The antibody Fv described here covered a largely helical surface of the flagellar protein FliT from Rhodovibrio, where several acidic side chains lay alongside a leucine and a few arginines. Every structure and effect reported is a prediction, and no binding measurements were used. Residues are numbered sequentially along each chain, without an antibody numbering scheme.

Target: MTASSTDSAIDTRLDDLLAEARGIENALAAGHEQDATELETGIQNICTDIAALPRESARTYLPRLQDLTDALDRISGTMRGRLDGLSAELKQHGARKTAVRAYGKAGSTSSTPTGRR

Starting design: VH: EVQLQESGPSLVKPSQTLSLTCSVTGDSITRIYWSWIRKFPGNKLEYMGYIKQSGSTYYHPSLKSRISITRDTSKNQYYLQLNSVTTEDTATYYCARSIVDYWGQGTSVTVSS VL: DIVLTQSPATLSVTPGDSVSLSCRASQSIVDYLHWYQQKSHESPRLLIKYASTLASGIPSRFSGSGSGTDFTLSINSVETEDFGMYFCQQRLGGLITFGGGTKLEIK

Predicted complex (target, then binder):
């Protein structure tokens, strides 16, 4: 890679991450279990790498970073909704003493882009 | 220059496992995602799945029970394994960088008695 | 699942003609539509990313347009090296899928 190698690598990695995010999102919508931990790590890493670029180069990636962020927010929202639904089901069956929220409200309160100032 | 080359058997019997190798030069398989795609007779393309730099995988849901994508980072190679093949798996198989910008040359696989 | 329908299935032209190939998505994919070319006995190659961005090394006679559900690949003044198969691909719907292809052939 001789020309603009940093930008080319970032562009390809963004495409990969975006396709992964959409895949997770659709699998969740179809009722399949998913783990978004690697996606979150990948997004964090690419944001770090983009932030290290010259400002003009970094700016070109912002629309796709926004798309990634939006997808992650939707993934998080879907997972939360499932957990809320399970909690409601356990209350209907009288299993209230086992209702420990594994992901917790801490995950919701630490979300950055949409729910916090 | 990134180059990808598929290798493996051109003929596999039904119910056996199809095993293919993708050899990559000009890029590291630990840097980005790497894919398998196949083209059926009649020019229909199907995206089969990918392996991430971490070694984790994504598979097309219709193949999930039969497909495995693995890698050997010391050889800069990644692999497709498709179990319990039928004649409907007859296709040209491509490895590809990412999702998807460079394609390998393709290898024709026939599943026949 | 998002289905991509390409039309026409075959397009017969003379070198020098200008042509347009259609790809229609069964639901909106915004601009997450990519175009590939596959010549006889060759591997596919990426032509256009995100509906309208020319891939590196692709001649400027190729262009793409559209968003949502209707997408067009245009070739201005077809050259003899352009004959072959053309596929669209979407990456928004979770499952990465391809269209059925358009064969561009000499008249």
């Amino acid at each position: 890679m001789t020309a603009s190698s940093t930008d080319s690598a970032i562009d390809t990695r963004l495409d990969d991450l975006l396709a992964e995010a959409r895949g997770i999102e659709n699998a969740l919508a179809a009722g399949h279990e998913q783990d978004a931990t690697e996606l979150e790590t990948g997004i964090q890493n690419i944001c770090t790498d983009i932030a290290a670029l010259p400002r003009e180069s970094a700016r070109t990636y912002l629309p796709r970073l926004q798309d990634l962020t939006d997808a992650l927010d939707r993934i998080s929202g879907t997972m939360r909704g499932r957990l809320d639904g399970l909690s409601a089901e356990l209350k209907q069956h009288g299993a209230r003493k086992t209702a420990v929220r594994a992901y917790g409200k801490a995950g919701s309160t630490s979300s950055t882009p949409t729910g916090r100032r | 220059e990134v180059q990808l080359q598929e290798s493996g058997p051109s003929l596999v019997k039904p119910s056996q496992t199809l095993s293919l190798t993708c050899s990559v030069t000009g890029d590291s398989i630990t840097r980005i995602y790497w894919s398998w795609i196949r083209k059926f007779p009649g020019n229909k393309l199907e995206y089969m799945g990918y392996i991430k730099q971490s070694g984790s995988t994504y598979y097309h849901p219709s193949l999930k029970s039969r497909i495995s994508i693995t890698r050997d980072t010391s050889k800069n190679q990644y692999y497709l394994q498709l179990n319990s093949v039928t004649t409907e798996d007859t296709a040209t198989y491509y490895c590809a960088r990412s999702i998807v910008d460079y394609w390998g040359q393709g290898t024709s696989v026939t599943v026949s008695s | 699942d998002i289905v991509l329908t390409q039309s026409p299935a075959t397009l017969s032209v003379t070198p020098g003609d200008s042509v347009s190939l259609s790809c229609r998505a069964s639901q909106s994919i915004v601009d997450y539509l990519h175009w590939y070319q596959q010549k006889s006995h060759e591997s596919p190659r990426l032509l256009i990313k995100y509906a309208s961005t020319l891939a590196s090394g692709i001649p400027s006679r190729f262009s793409g347009s559209g968003s949502g559900t209707d997408f067009t690949l245009s070739i201005n003044s077809v050259e003899t090296e352009d004959f072959g198969m053309y596929f669209c691909q979407q990456r928004l719907g979770g499952l990465i899928t391809f269209g059925g292809g358009t064969k561009l052939e000499i008249k």

The first round placed lysine at light-chain Tyr32 in CDR-L1, which rested against target Leu18. The variant ranked worse than the starting design. No reliable pose emerged, but a flexible, charged side chain was probably a poor replacement for a ring beside leucine.

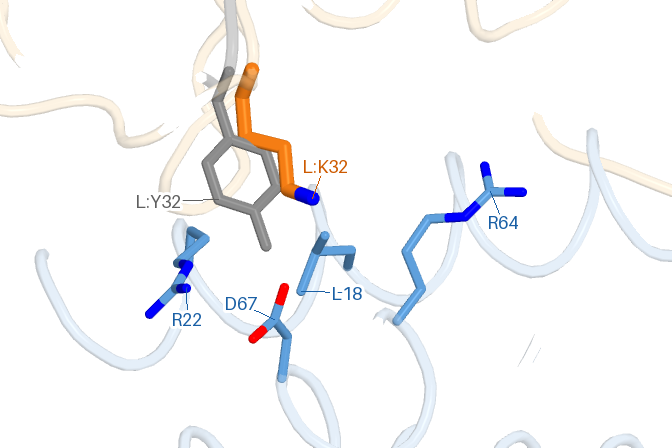
Lysine in place of light-chain Tyr32, overlaid near target Leu18, Arg22, Arg64 and Asp67, with the old side chain gray, the new one orange and target residues blue. In every panel, a dashed line is a polar contact in that particular model; only those that persist from model to model count as bonds in the text.

Threonine was next tried in place of light-chain Gly93, a CDR-L3 residue that grazed target Asn26. Predicted binding was essentially unchanged. The threonine packed against Asn26, apparently to little benefit, and was not kept.

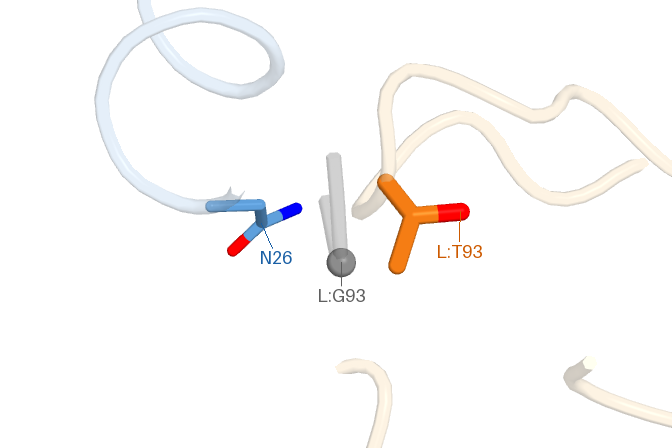
Threonine in place of light-chain Gly93, with target Asn26.

The third round put tryptophan in place of light-chain Tyr32, the neighbor of target Leu18. It ranked about level with the starting design, which remained the running best. In a shifted pose, the larger ring reached target Leu18, Ala19 and Arg22, suggesting that either aromatic residue could cover this patch.

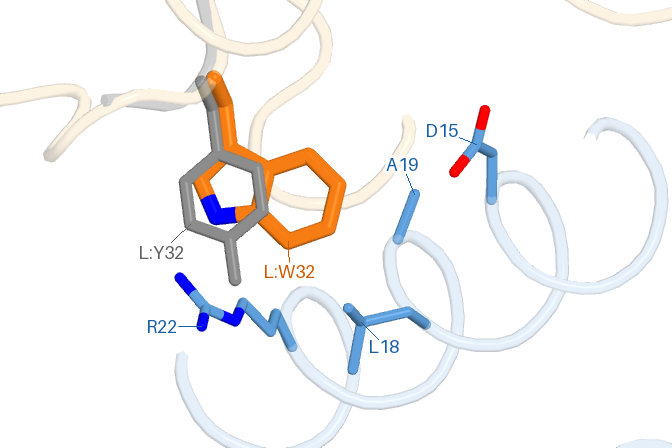
Tryptophan in place of light-chain Tyr32, overlaid near target Asp15, Leu18, Ala19 and Arg22.

Heavy-chain Ser98 in CDR-H3, which hydrogen-bonded to target Asp16, was then changed to tyrosine. The predicted effect was strongly negative. The complex could not be modelled with confidence; a site suited to a small hydroxyl side chain may have lacked room for a ring.

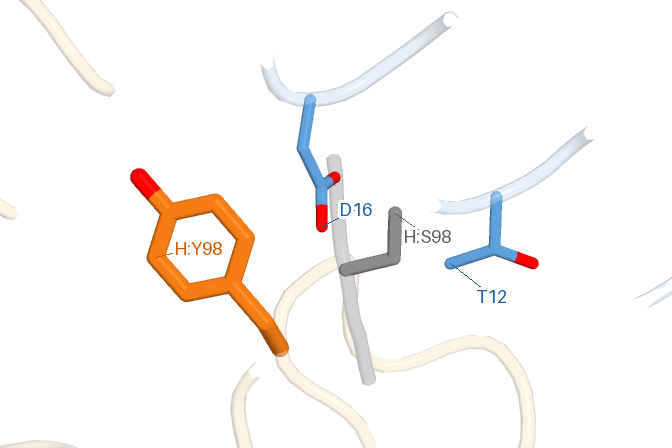
Tyrosine in place of heavy-chain Ser98, with target Thr12 and Asp16.

In the fifth round, glutamate replaced heavy-chain Lys52, the CDR-H2 residue that formed salt bridges with target Glu20 and Glu38. This variant was a far poorer predicted binder and had no dependable pose. Reversing the charge presumably removed both bridges and set three carboxylates close together.

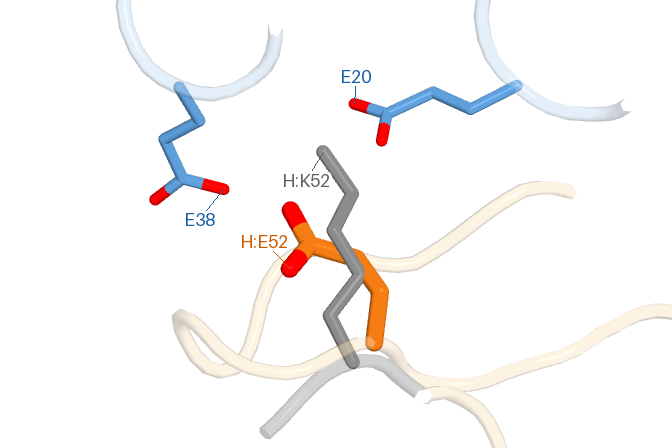
Glutamate in place of heavy-chain Lys52, overlaid near target Glu20 and Glu38.

Valine was then introduced in place of heavy-chain Ile32, which lay in CDR-H1 against target Thr12 and Arg13. The design was predicted to bind more tightly and became the running best. Valine touched only Thr12, while neighboring heavy-chain Tyr33 gained packing against target Glu20. The shorter side chain may have let the loop settle more closely.

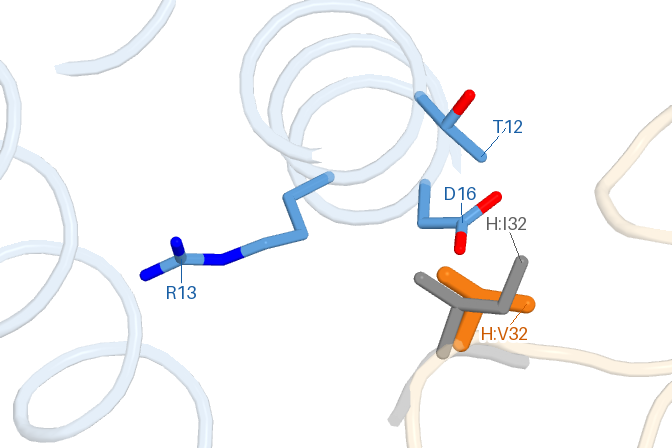
Valine in place of heavy-chain Ile32, with target Thr12, Arg13 and Asp16.

The seventh round combined glutamine in place of light-chain Gly93 with methionine in place of light-chain Ile96. In the running best, the glycine made a backbone hydrogen bond to target Asn26, and the isoleucine had no persistent contact. The pair ranked far worse. The pose moved, the glutamine only brushed target Gly23, Ala27 and Gln34, and the methionine found no stable partner. Heavy-chain Tyr33 and Ile99 lost packing on target Glu20 and Ala19, respectively, although light-chain Arg91 gained it on Ala19. Either substitution could have disturbed CDR-L3.

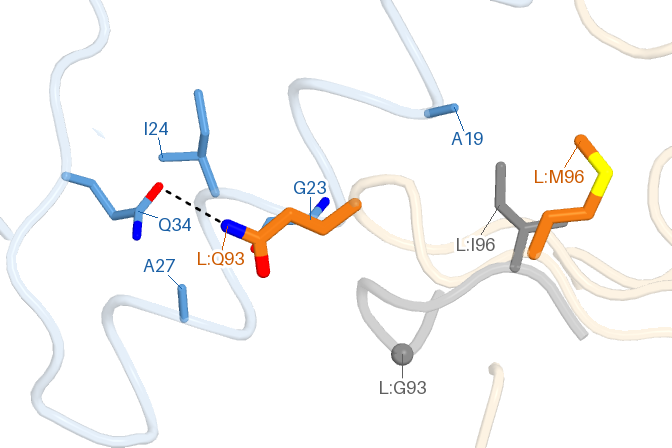
Glutamine and methionine in place of light-chain Gly93 and Ile96, overlaid near target Ala19, Gly23, Ile24, Ala27 and Gln34.

Leucine was tested next in place of heavy-chain Lys52, which packed on target Glu20 and paired with both Glu20 and Glu38. The variant was predicted to bind much more weakly, and no convincing pose was found. With a neutral and an acidic replacement both faring badly, the positive charge itself appeared to matter.

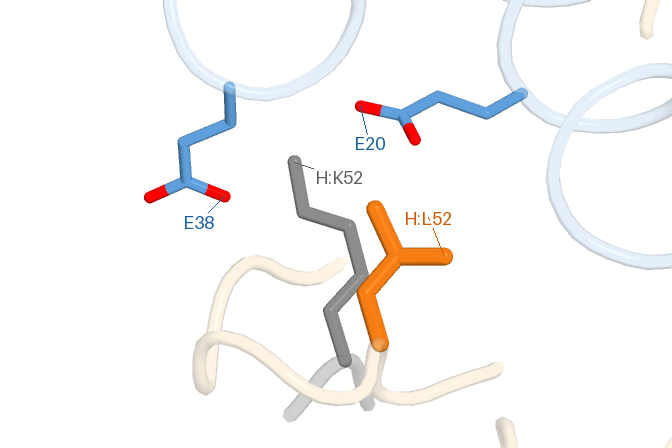
Leucine in place of heavy-chain Lys52, overlaid near target Glu20 and Glu38.

The ninth round introduced arginine in place of both heavy-chain Ile99, which lay against target Ala19, and light-chain Ser56, a CDR-L2 residue without a regular partner. The predicted effect was strongly negative, and the pose was uncertain. Despite the acidic surface nearby, arginine may have been too long for the isoleucine's site, but the two substitutions were not separated.

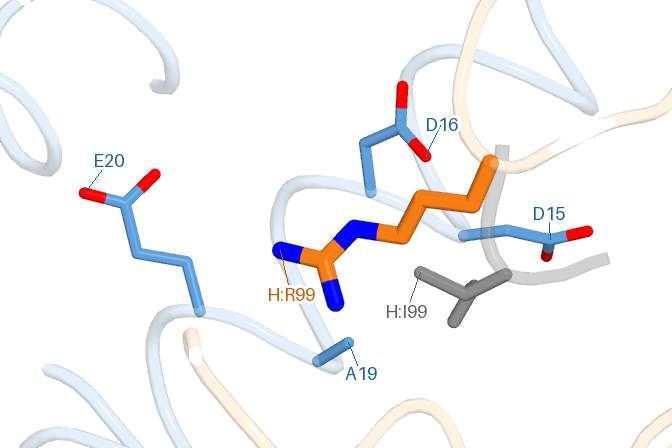
Arginine in place of heavy-chain Ile99, with target Asp15, Asp16, Ala19 and Glu20.

Tyrosine then replaced light-chain Leu92, which packed on target Arg22 from CDR-L3. This design ranked far better and was carried forward. Tyr92 kept that packing and made backbone hydrogen bonds to target Arg22 and Asn26, while light-chain Gly93 gave up its bond to Asn26. Light-chain Tyr50 also gained contact with target Leu18. An aromatic face suits the flat, charged end of arginine and may have seated the loop more favorably.

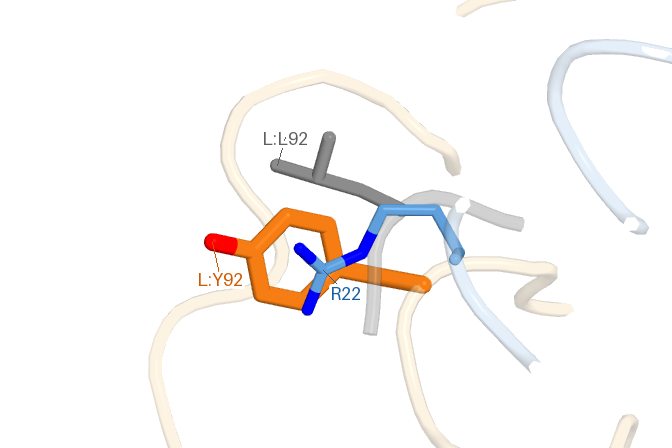
Tyrosine in place of light-chain Leu92, with target Arg22.

The eleventh round paired histidine in place of light-chain Tyr50 with isoleucine in place of light-chain Arg91. The CDR-L2 tyrosine hydrogen-bonded to target Asp15 and packed on Asp15, Leu18 and Arg64. The arginine, initially salt-bridged to Asp15, by now only skimmed Asp15 and Arg22. The result was a better predicted binder and the new running best.

In the shifted pose, His50 kept the contacts with Asp15 and Arg64, and Ile91 packed on Asp15. Light-chain Tyr32 gained packing and a hydrogen bond with target Arg64, and heavy-chain Lys52 packed on target Glu38. Two links were lost, from light-chain Lys49 to Asp15 and from light-chain Tyr92 to target Asn26. The smaller side chains may have allowed a closer fit, though neither could be credited alone.

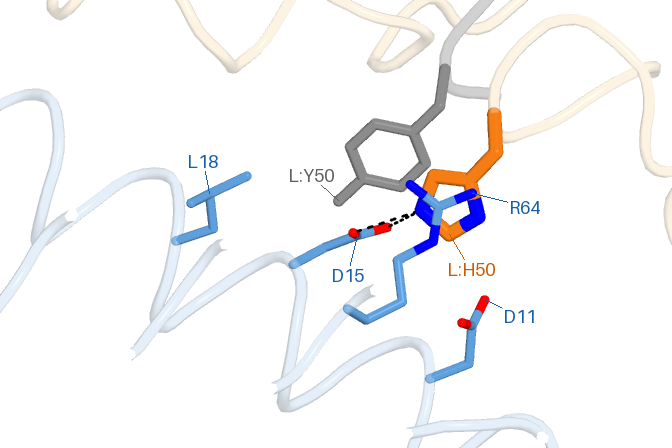
Histidine in place of light-chain Tyr50, with target Asp11, Asp15, Leu18 and Arg64.

Asparagine was then tried in place of light-chain Tyr32, which now packed on target Leu18, Arg64 and Asp67 and hydrogen-bonded to the last two. The variant was predicted to bind far more weakly. The pose changed, asparagine scarcely reached Leu18, and light-chain Asp31 lost its salt bridge to Arg64. Together with the lysine and tryptophan results, this pointed to a need for a large ring.

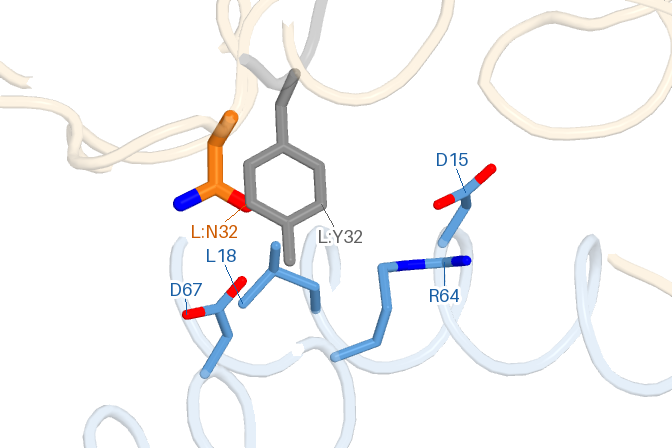
Asparagine in place of light-chain Tyr32, with target Asp15, Leu18, Arg64 and Asp67.

The thirteenth round put alanine in place of heavy-chain Ser54, a CDR-H2 residue hydrogen-bonded to target Glu38. The predicted effect was neutral, and serine was retained. Alanine made no lasting contact, and heavy-chain Lys52 stopped packing on Glu38. The hydroxyl was probably dispensable because Lys52 and heavy-chain Ser56 still engaged that carboxylate.

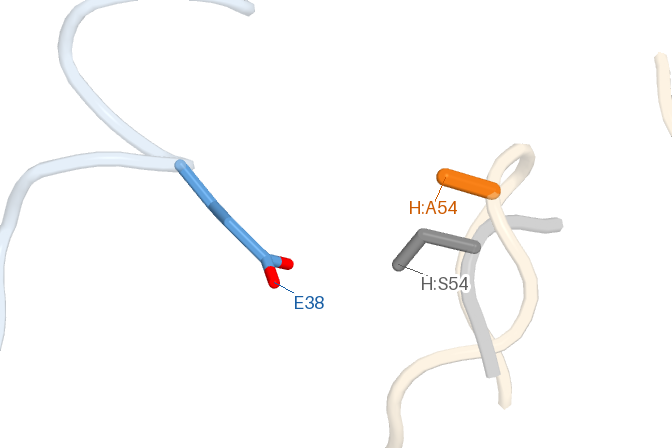
Alanine in place of heavy-chain Ser54, with target Glu38.

Serine in place of heavy-chain Tyr33 was next combined with glutamate in place of light-chain Tyr92. The first tyrosine packed on and hydrogen-bonded to target Asp16 and Glu20, and the second did the same with target Arg22. The design ranked far worse. Ser33 bonded to Asp16 but no longer reached Glu20. Glu92 formed a salt bridge with Arg22 but lacked the backbone bond, and contacts elsewhere were lost, including heavy-chain Ile99 on Asp16. The new charge pair apparently could not offset the removal of two rings, whose separate contributions remained unknown.

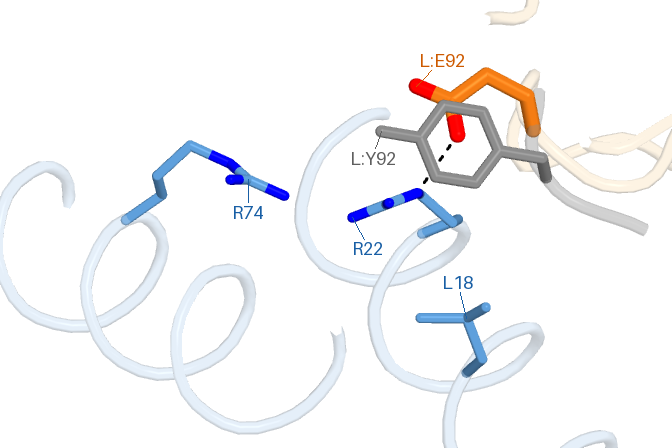
Glutamate in place of light-chain Tyr92, with target Leu18, Arg22 and Arg74.

The fifteenth round introduced leucine in place of heavy-chain Tyr50, which lightly touched target Glu20 from CDR-H2, and proline in place of light-chain Ile91, which packed on target Asp15. This was a poorer predicted binder. The leucine had no consistent contact, and the proline merely grazed target Ala19. Heavy-chain Ile99 moved from target Asp16 to Asp15, and heavy-chain Tyr33 lost packing on Glu20. New polar contacts to target Thr12 and Asp15 seemingly did not compensate, and either substitution could have been responsible.

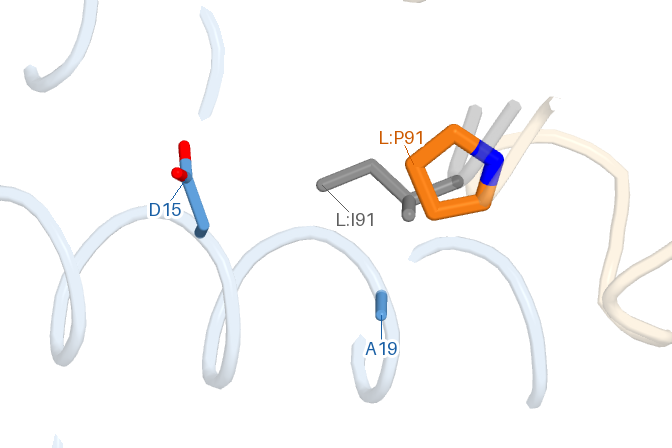
Proline in place of light-chain Ile91, with target Asp15 and Ala19.

Proline was also tested in place of heavy-chain Ile99, which rested on target Asp16. The predicted effect was negative. Proline kept that contact, and the binder gained others with target Asp15 and Asn26 while losing only the packing of heavy-chain Lys52 on target Glu38. The contacts did not explain the decline, although proline may have constrained CDR-H3 unfavorably.

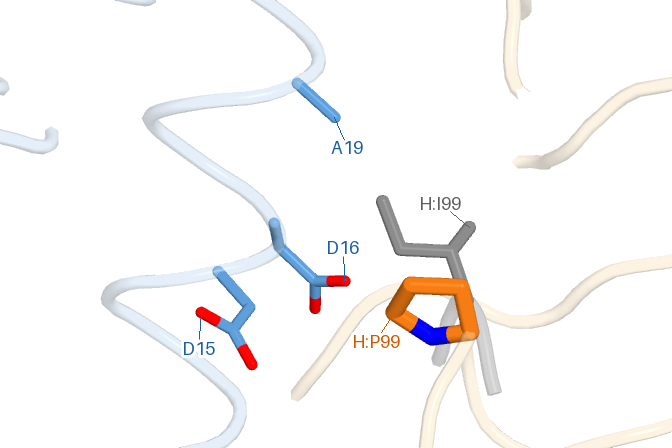
Proline in place of heavy-chain Ile99, with target Asp15, Asp16 and Ala19.

The best design overall came from the eleventh round and carried heavy-chain Val32 with light-chain His50, Ile91 and Tyr92. It ranked far better than the starting design, and its interface was modelled with confidence.

Final design: VH: EVQLQESGPSLVKPSQTLSLTCSVTGDSITRVYWSWIRKFPGNKLEYMGYIKQSGSTYYHPSLKSRISITRDTSKNQYYLQLNSVTTEDTATYYCARSIVDYWGQGTSVTVSS VL: DIVLTQSPATLSVTPGDSVSLSCRASQSIVDYLHWYQQKSHESPRLLIKHASTLASGIPSRFSGSGSGTDFTLSINSVETEDFGMYFCQQIYGGLITFGGGTKLEIK

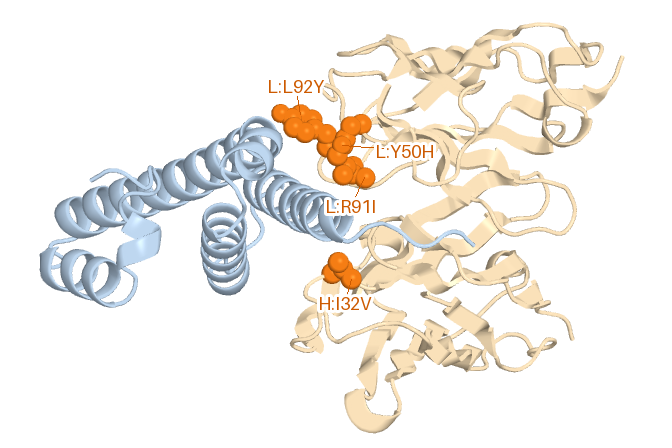
The whole final complex, with the target pale blue, the binder pale orange and side chains that differ from the start as orange spheres.

On the heavy chain, the predictions favored a positive charge at position 52 between target Glu20 and Glu38, a small hydrogen-bonding residue at 98 against target Asp16, and valine at 32 against target Thr12. Tyr33 and Ile99 completed the cover over Asp16, whereas the hydroxyl of Ser54 appeared optional. On the light chain, they favored an aromatic residue at 32 beside target Leu18, Arg64 and Asp67, tyrosine at 92 against target Arg22, and His50 with Ile91 around target Asp15. Light-chain Asp31 and Lys49 supplied salt bridges to target Arg64 and Asp11.

The predictions argued against removing the charge at heavy-chain 52, placing a bulky ring at heavy-chain 98 or proline at heavy-chain 99, and giving up the ring at light-chain 32. Overall, they favored aromatic packing and well-placed charges over simply adding contacts.